# Mutating a minibinder against a Mucorineae sulfhydryl oxidase

Target, sulfhydryl oxidase from Mucorineae: MTTQEKTNWQKENCPVDVEQLGRATWTLLHTAAAYYPDRPAPSQMESMRAFMTSIMEHYPCFGEEFKMYLEQEPVRVGNRKKLSAWLCRQHNKVNEKLGKPTFDCSLVFDRWLQGINKACEQ

Starting binder: QSYKELVKAFKKFIKDLGFSPEEIKRLAKLLLKFLSEYYGGDGSFFGDGDGDSEKDAEKFAKKFEELLEKNN

Computed backbone of the complex, before any changes:
């Protein structure tokens, strides 16, 4: 589909460059997760959940599949490590679909935090 | 219309999370980059179809920063 003719719906609802949208989305989400507190208050958990959901609901080109991912594994806002690991797993689901390398999110959360700096500089 | 919903959600988000001014600036720039990529493909987000999108994005970023200052 990305190398084929776009439908009118896609032209009206999708970005010109899906890869650039993906980079902007992941950079935003990973940076927000990196700034998330280690011990968030309940109101902060609710606000983070709402923000992540709002961003993910605003990309119709990924909407149906990403909506399914969110229903299968809702956002984890209990602390920075859980949120970062959850986000890594969603990133891996997208990367697998795109044929890109994936990460072991359960074993590399500390390295993942350091890797966030590298990903943001790509 | 839907970008306004995102901006509203973002303003509540940074208020509730209590990010530092530097963190807020970086997150705001990243949100604007996301919005530019999300909406910029049809040209309607920036107000024309002629590809003056960098100029419009910078104008939009200034307005967005003003909104963030009022709510901080």

All structures here are computed, and each outcome reflects a prediction about the interface, not a measured affinity.

## Leu6Tyr + Phe13Leu + Glu37Ala

This mutant is a better predicted binder than the starting design and becomes the incumbent. In the binder's first helix, Tyr6 keeps the leucine's contacts with target Ser54 and Ile55 and extends to His58. Leu13 lies against target Met48 and Phe51, as the phenylalanine did, and adds Ser47, while binder Ala9 now meets Phe51. In the second helix, Ala37 stays beside target Gln20 and Leu21.

The tyrosine's longer reach, a better fit at position 13 or the removal of a charge next to a leucine could each help. Their effects cannot be separated, and all three are carried forward.

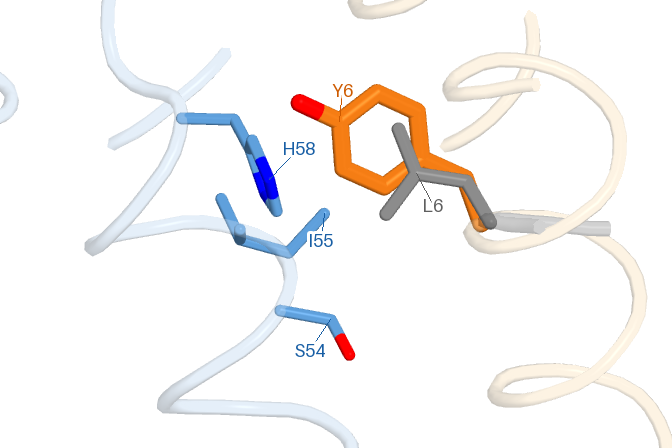
Leu6Tyr beside target Ser54, Ile55 and His58, with the old side chain in gray, the new one in orange and target residues in blue. The close-ups each come from a single predicted structure, whose polar contacts are dashed; the description keeps to bonds found in a majority of the models.

## Tyr38Arg

Predicted affinity is higher, and Arg38 joins the incumbent. In the binder's second helix, Tyr38 rested against target Leu21 and Pro60 and formed a hydrogen bond to the backbone of His58. Arginine retains only the Leu21 contact. A flexible, charged side chain may suit this spot better than a rigid ring, but the contacts do not explain the gain.

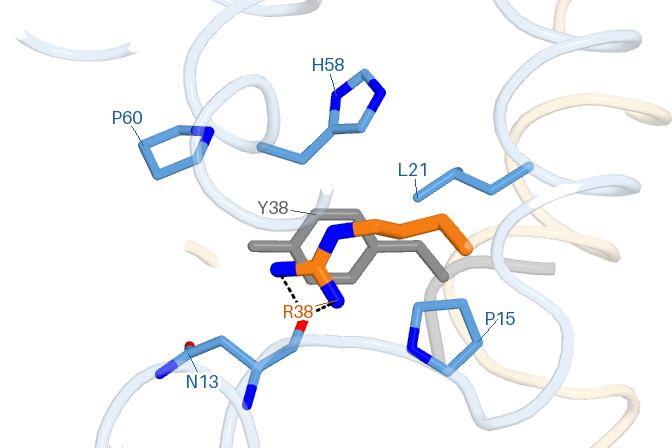
Tyr38Arg with target Asn13, Pro15, Leu21, His58 and Pro60.

## Phe34His

The mutant is a much poorer predicted binder than the incumbent, so Phe34 stays. This second-helix ring sits in a largely hydrophobic patch formed by target Leu21, Thr25, Leu28 and Ile55. Histidine loses Leu21 and makes a hydrogen bond to Thr25, while binder Arg38 gains one to the backbone of target His58. The new bonds evidently do not compensate, probably because a smaller, polar ring covers the patch less well and is costly to remove from water.

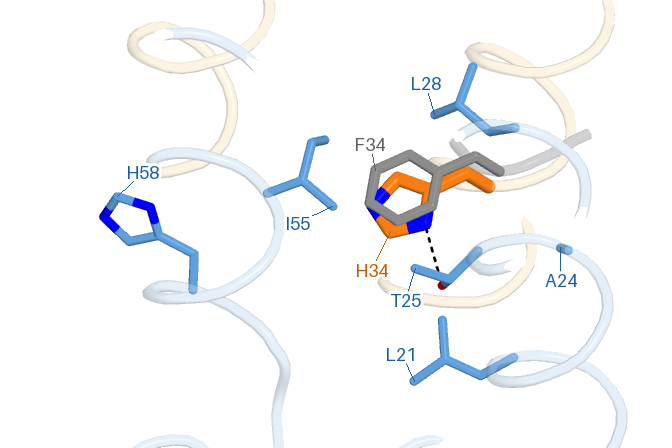
Phe34His among target Leu21, Ala24, Thr25, Leu28, Ile55 and His58.

## Leu27Ala + Leu30Val

Predicted affinity falls far below the incumbent's, and both mutations are dropped. The leucines lie on successive turns of the binder's second helix, with Leu27 against target Thr31, Ala32 and Tyr35, and Leu30 against Thr27, Leu28 and Thr31. The mutant cannot be placed reliably on the target, so its contacts are unknown. Shortening both side chains plausibly leaves a gap in the hydrophobic interface, and valine is also less comfortable in a helix.

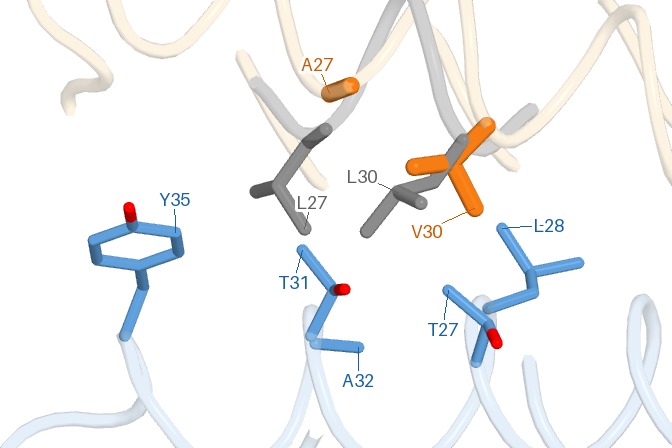
Leu27Ala and Leu30Val with target Thr27, Leu28, Thr31, Ala32 and Tyr35.

## Lys12Glu

Predicted affinity is essentially unchanged, and the incumbent keeps its lysine. From the binder's first helix, Lys12 leans against target Ser47, which glutamate only grazes. Tolerance of a charge reversal suggests that neither the lysine's charge nor its contact contributes much.

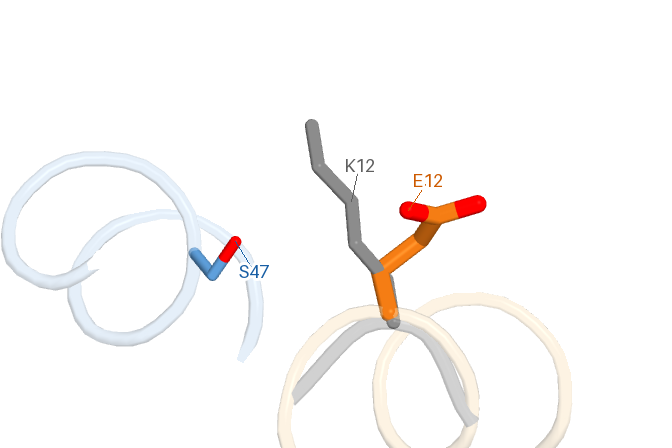
Lys12Glu next to target Ser47.

## Tyr6Lys + Phe19Ile

This pair makes a far poorer predicted binder and is discarded. In the incumbent, Tyr6 covers target Ser54 and Ile55, while Phe19, in the loop between the first two helices, rests against target Tyr35. No dependable bound arrangement emerges for the mutant. Placing a charge beside Ile55 could be costly, as could taking away Tyr35's aromatic partner, and either or both may be responsible.

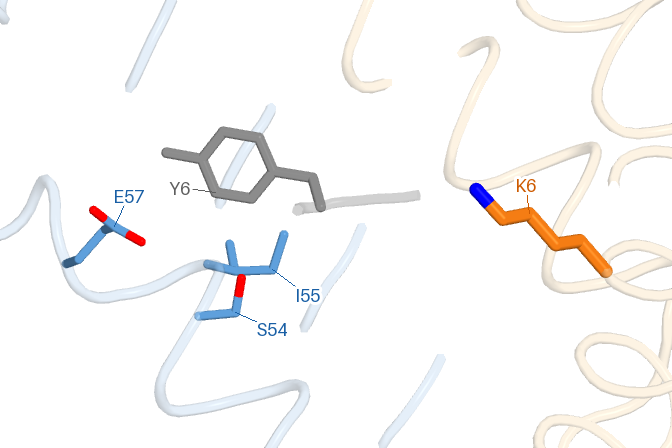
Tyr6Lys, laid onto the incumbent's pose, with target Ser54, Ile55 and Glu57.

## Glu5Leu

The mutant is about as good a predicted binder as the incumbent and is not adopted. Position 5, early in the binder's first helix, makes only glancing contact with target Ser54 as either glutamate or leucine. Added hydrophobicity presumably achieves little with so little surface to bury it against.

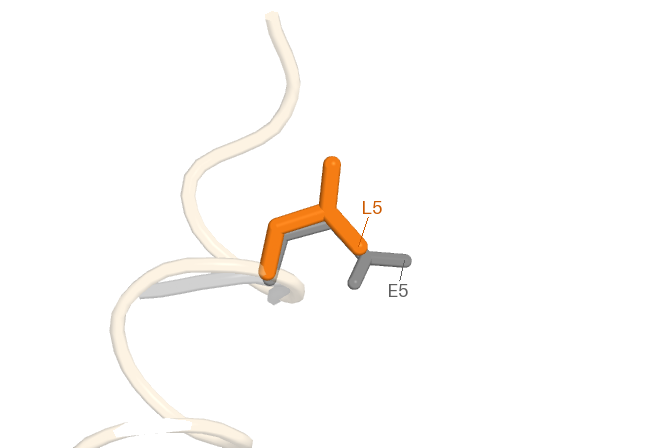
Leu in place of Glu at binder position 5, with no target residue close enough to be drawn.

## Leu17Phe

Predicted affinity is lower, so Leu17 remains. At the end of the binder's first helix, it nestles against target Tyr36, Pro37 and Gln44. Phenylalanine keeps these neighbors and also reaches Met48, so lost contacts do not account for the result. The broad, rigid ring may fit this recess less comfortably than leucine does.

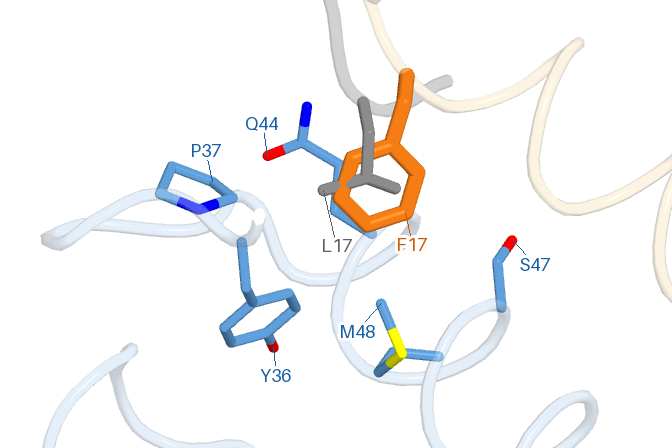
Leu17Phe with target Tyr36, Pro37, Gln44, Ser47 and Met48.

## Tyr6Met + Leu30Phe

Together these give a poorer predicted binder, and the incumbent stands. Met6 meets target Ser54 and Ile55, as the tyrosine does. Phe30 keeps target Thr27, Leu28 and Thr31 and extends to Cys120, while binder Leu31 comes into contact with target Leu28. The contacts give no clear reason for the decline. Methionine may cover its site less well, or the ring at position 30 may crowd the neighboring target helix.

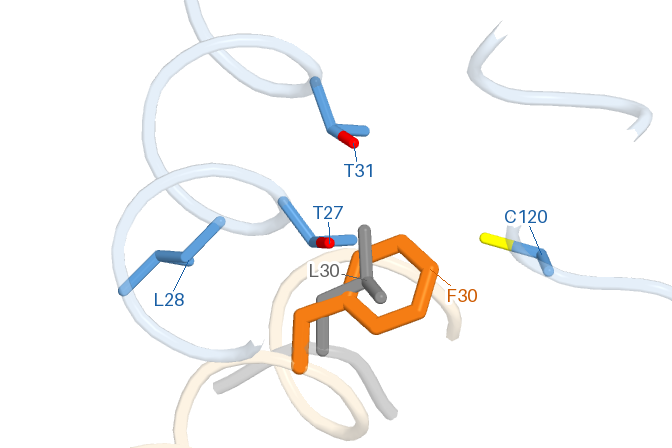
Leu30Phe with target Thr27, Leu28, Thr31 and Cys120.

## Glu23Asp + Lys33Arg

Predicted affinity drops, and neither mutation is kept. Both lie in the binder's second helix and preserve charge. Asp23 still meets target Tyr35, and Arg33, like the lysine, only brushes target Ala24. The unchanged contacts leave the loss unexplained, although aspartate's shorter reach and weaker preference for helices are possible causes.

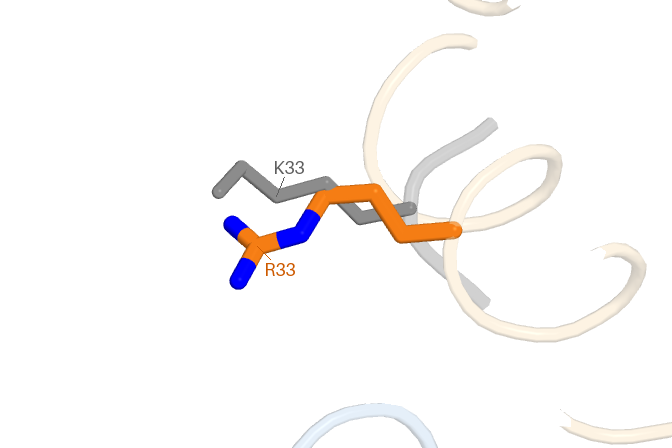
Lys33Arg, with no target residue near enough to be shown.

## Leu13Gln + Leu17Ile + Arg26Ala

The mutant is a much poorer predicted binder and is set aside. In the incumbent, Leu13 lies against target Ser47, Met48 and Phe51, and Leu17 against Tyr36, Pro37 and Gln44. Arg26, in the second helix, both touches target Tyr35 and hydrogen-bonds to it.

The mutant has no trustworthy pose to inspect. Glutamine brings a polar amide to a hydrophobic site, isoleucine changes the branching at position 17, and alanine cannot make the arginine's hydrogen bond. Any of these could contribute.

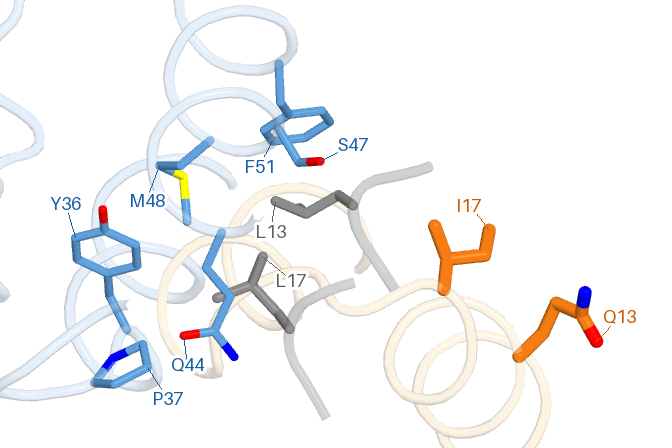
Leu13Gln and Leu17Ile, laid onto the incumbent's pose, with target Tyr36, Pro37, Gln44, Ser47, Met48 and Phe51.

## Ala9Phe + Leu27Tyr

Predicted affinity is far lower, and the incumbent is retained. Binder Ala9 sits against target Phe51, and binder Leu27 against target Thr31, Ala32 and Tyr35. The mutant's position on the target is uncertain, but large rings at these close contacts could hold the surfaces apart. Both shrinking and enlarging Leu27 accompany large losses, which hints at a size preference, although neither change is tested alone.

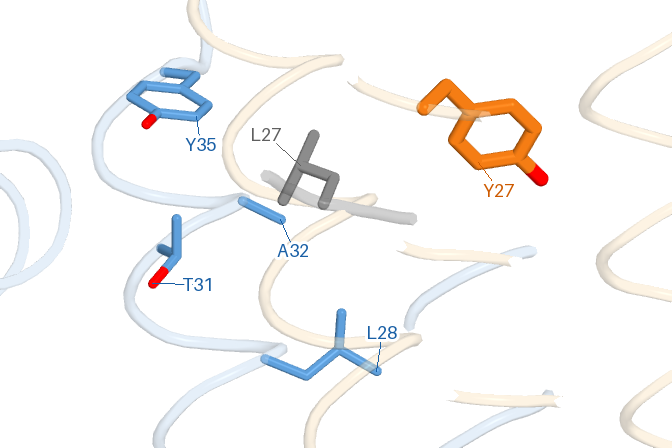
Leu27Tyr, laid onto the incumbent's pose, with target Leu28, Thr31, Ala32 and Tyr35.

## Leu30Met

Predicted affinity holds about level, and Leu30 is kept. Methionine meets the same target residues, Thr27, Leu28 and Thr31, and binder Arg38 now touches target His58. The site appears to accept a flexible hydrophobic side chain of about leucine's size, whereas the mutants carrying valine or phenylalanine here, each with a second mutation, fare worse.

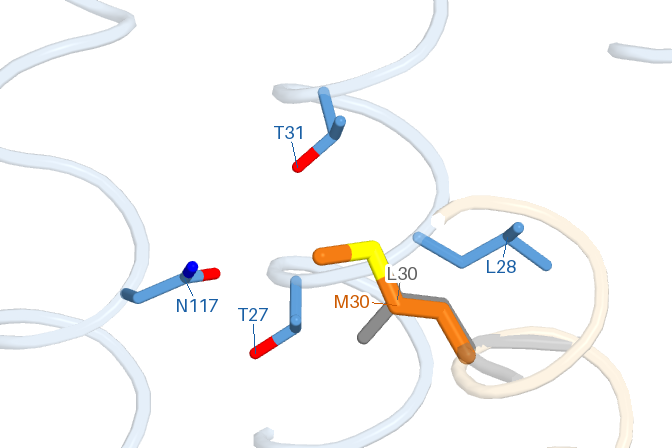
Leu30Met with target Thr27, Leu28, Thr31 and Asn117.

## Leu17Ser + Phe19Met + Glu23Arg

The result is a far poorer predicted binder, and none of these mutations goes forward. They span the turn from the binder's first helix into its second, where Leu17 meets target Tyr36, Pro37 and Gln44, and Phe19 and Glu23 both lie against target Tyr35. The prediction does not settle on a credible complex. Losing hydrophobic bulk, removing a ring and reversing a charge all at once probably disrupts this end of the interface.

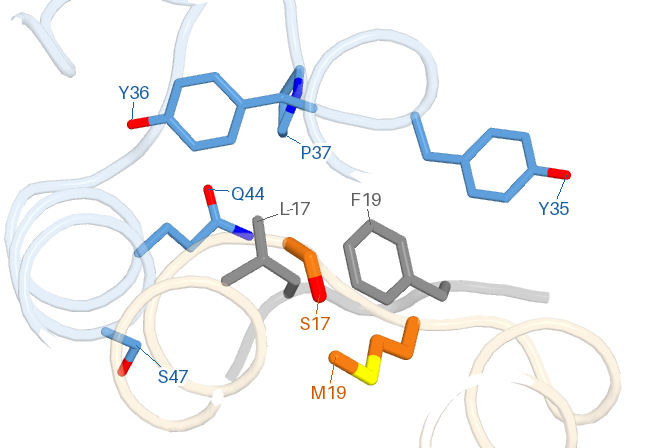
Leu17Ser and Phe19Met, laid onto the incumbent's pose, with target Tyr35, Tyr36, Pro37, Gln44 and Ser47.

## Ala9Gln

Predicted affinity stays about the same, so the incumbent keeps Ala9. Alanine's direct contact with target Phe51 gives way to light contacts with Ala50, Phe51 and Ser54. A flexible glutamine may be able to turn toward solvent, an escape less available to the phenylalanine tried here alongside Leu27Tyr.

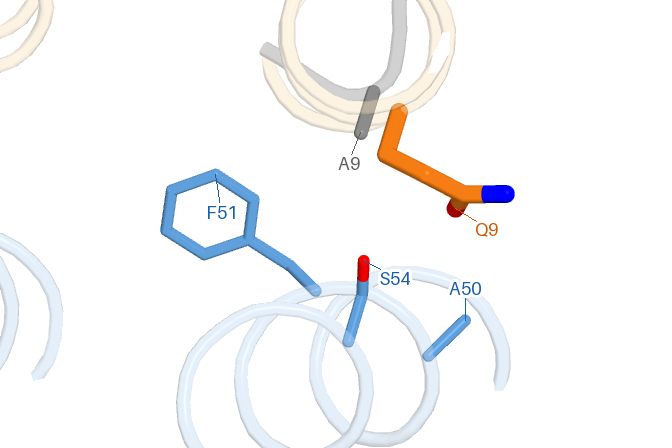
Ala9Gln with target Ala50, Phe51 and Ser54.

## Lys12Arg + Ala57Asn

This mutant is a better predicted binder and replaces the incumbent. Arg12 keeps the lysine's contact with target Ser47 and adds a hydrogen bond to it. Position 57, in the binder's third helix, has no consistent contact with the target before or after. Since glutamate at position 12 makes little difference, the new bond is a likelier explanation than charge, though an indirect effect of Asn57 cannot be excluded.

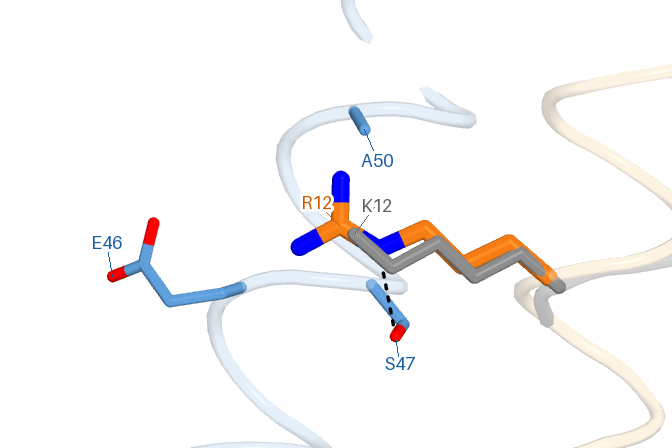
Lys12Arg with target Glu46, Ser47 and Ala50.

## The final design

The best design overall carries Leu6Tyr + Lys12Arg + Phe13Leu + Glu37Ala + Tyr38Arg + Ala57Asn. It is a far better predicted binder than the starting design, and its interface is modelled with confidence.

Final binder: QSYKEYVKAFKRLIKDLGFSPEEIKRLAKLLLKFLSARYGGDGSFFGDGDGDSEKDNEKFAKKFEELLEKNN

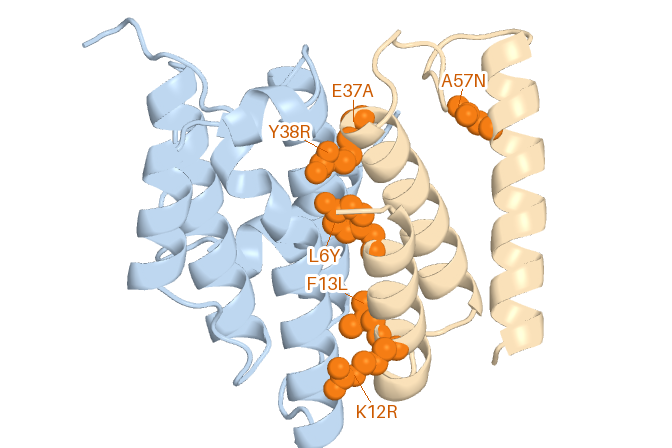
The whole final complex, with the target in pale blue, the binder in pale orange and side chains that differ from the start as orange spheres.

## What this target wants from a binder

The predictions favor two helices presenting closely fitted hydrophobic side chains. On the binder's first helix, Tyr6 covers target Ser54 and Ile55, Ala9, Phe10 and Leu13 gather around target Phe51, and Leu17 sits against target Tyr36 and Pro37. Phe19 in the loop meets target Tyr35. On the second helix, Leu27 and a leucine or methionine at position 30 flank target Thr31, while Phe34 covers target Leu21, Leu28 and Ile55. Single mutations support Phe34 and Leu17 most directly; the preferences at positions 6, 13, 19 and 27 rest on combined changes.

Around this core, the predictions favor polar side chains with reach. In the final model, binder Arg12 and Asp16 hydrogen-bond to target Ser47, and binder Arg38 bonds to the backbone of target Asn13 while lying against Leu21 and His58. Binder positions 5 and 9 tolerate leucine and glutamine, respectively, without benefit.

The changes to avoid, going by these predictions, are polar groups in the hydrophobic core, even when they gain a hydrogen bond, and shrinking the core leucines or swapping them for rings. Reaching additional target residues does not by itself raise predicted affinity.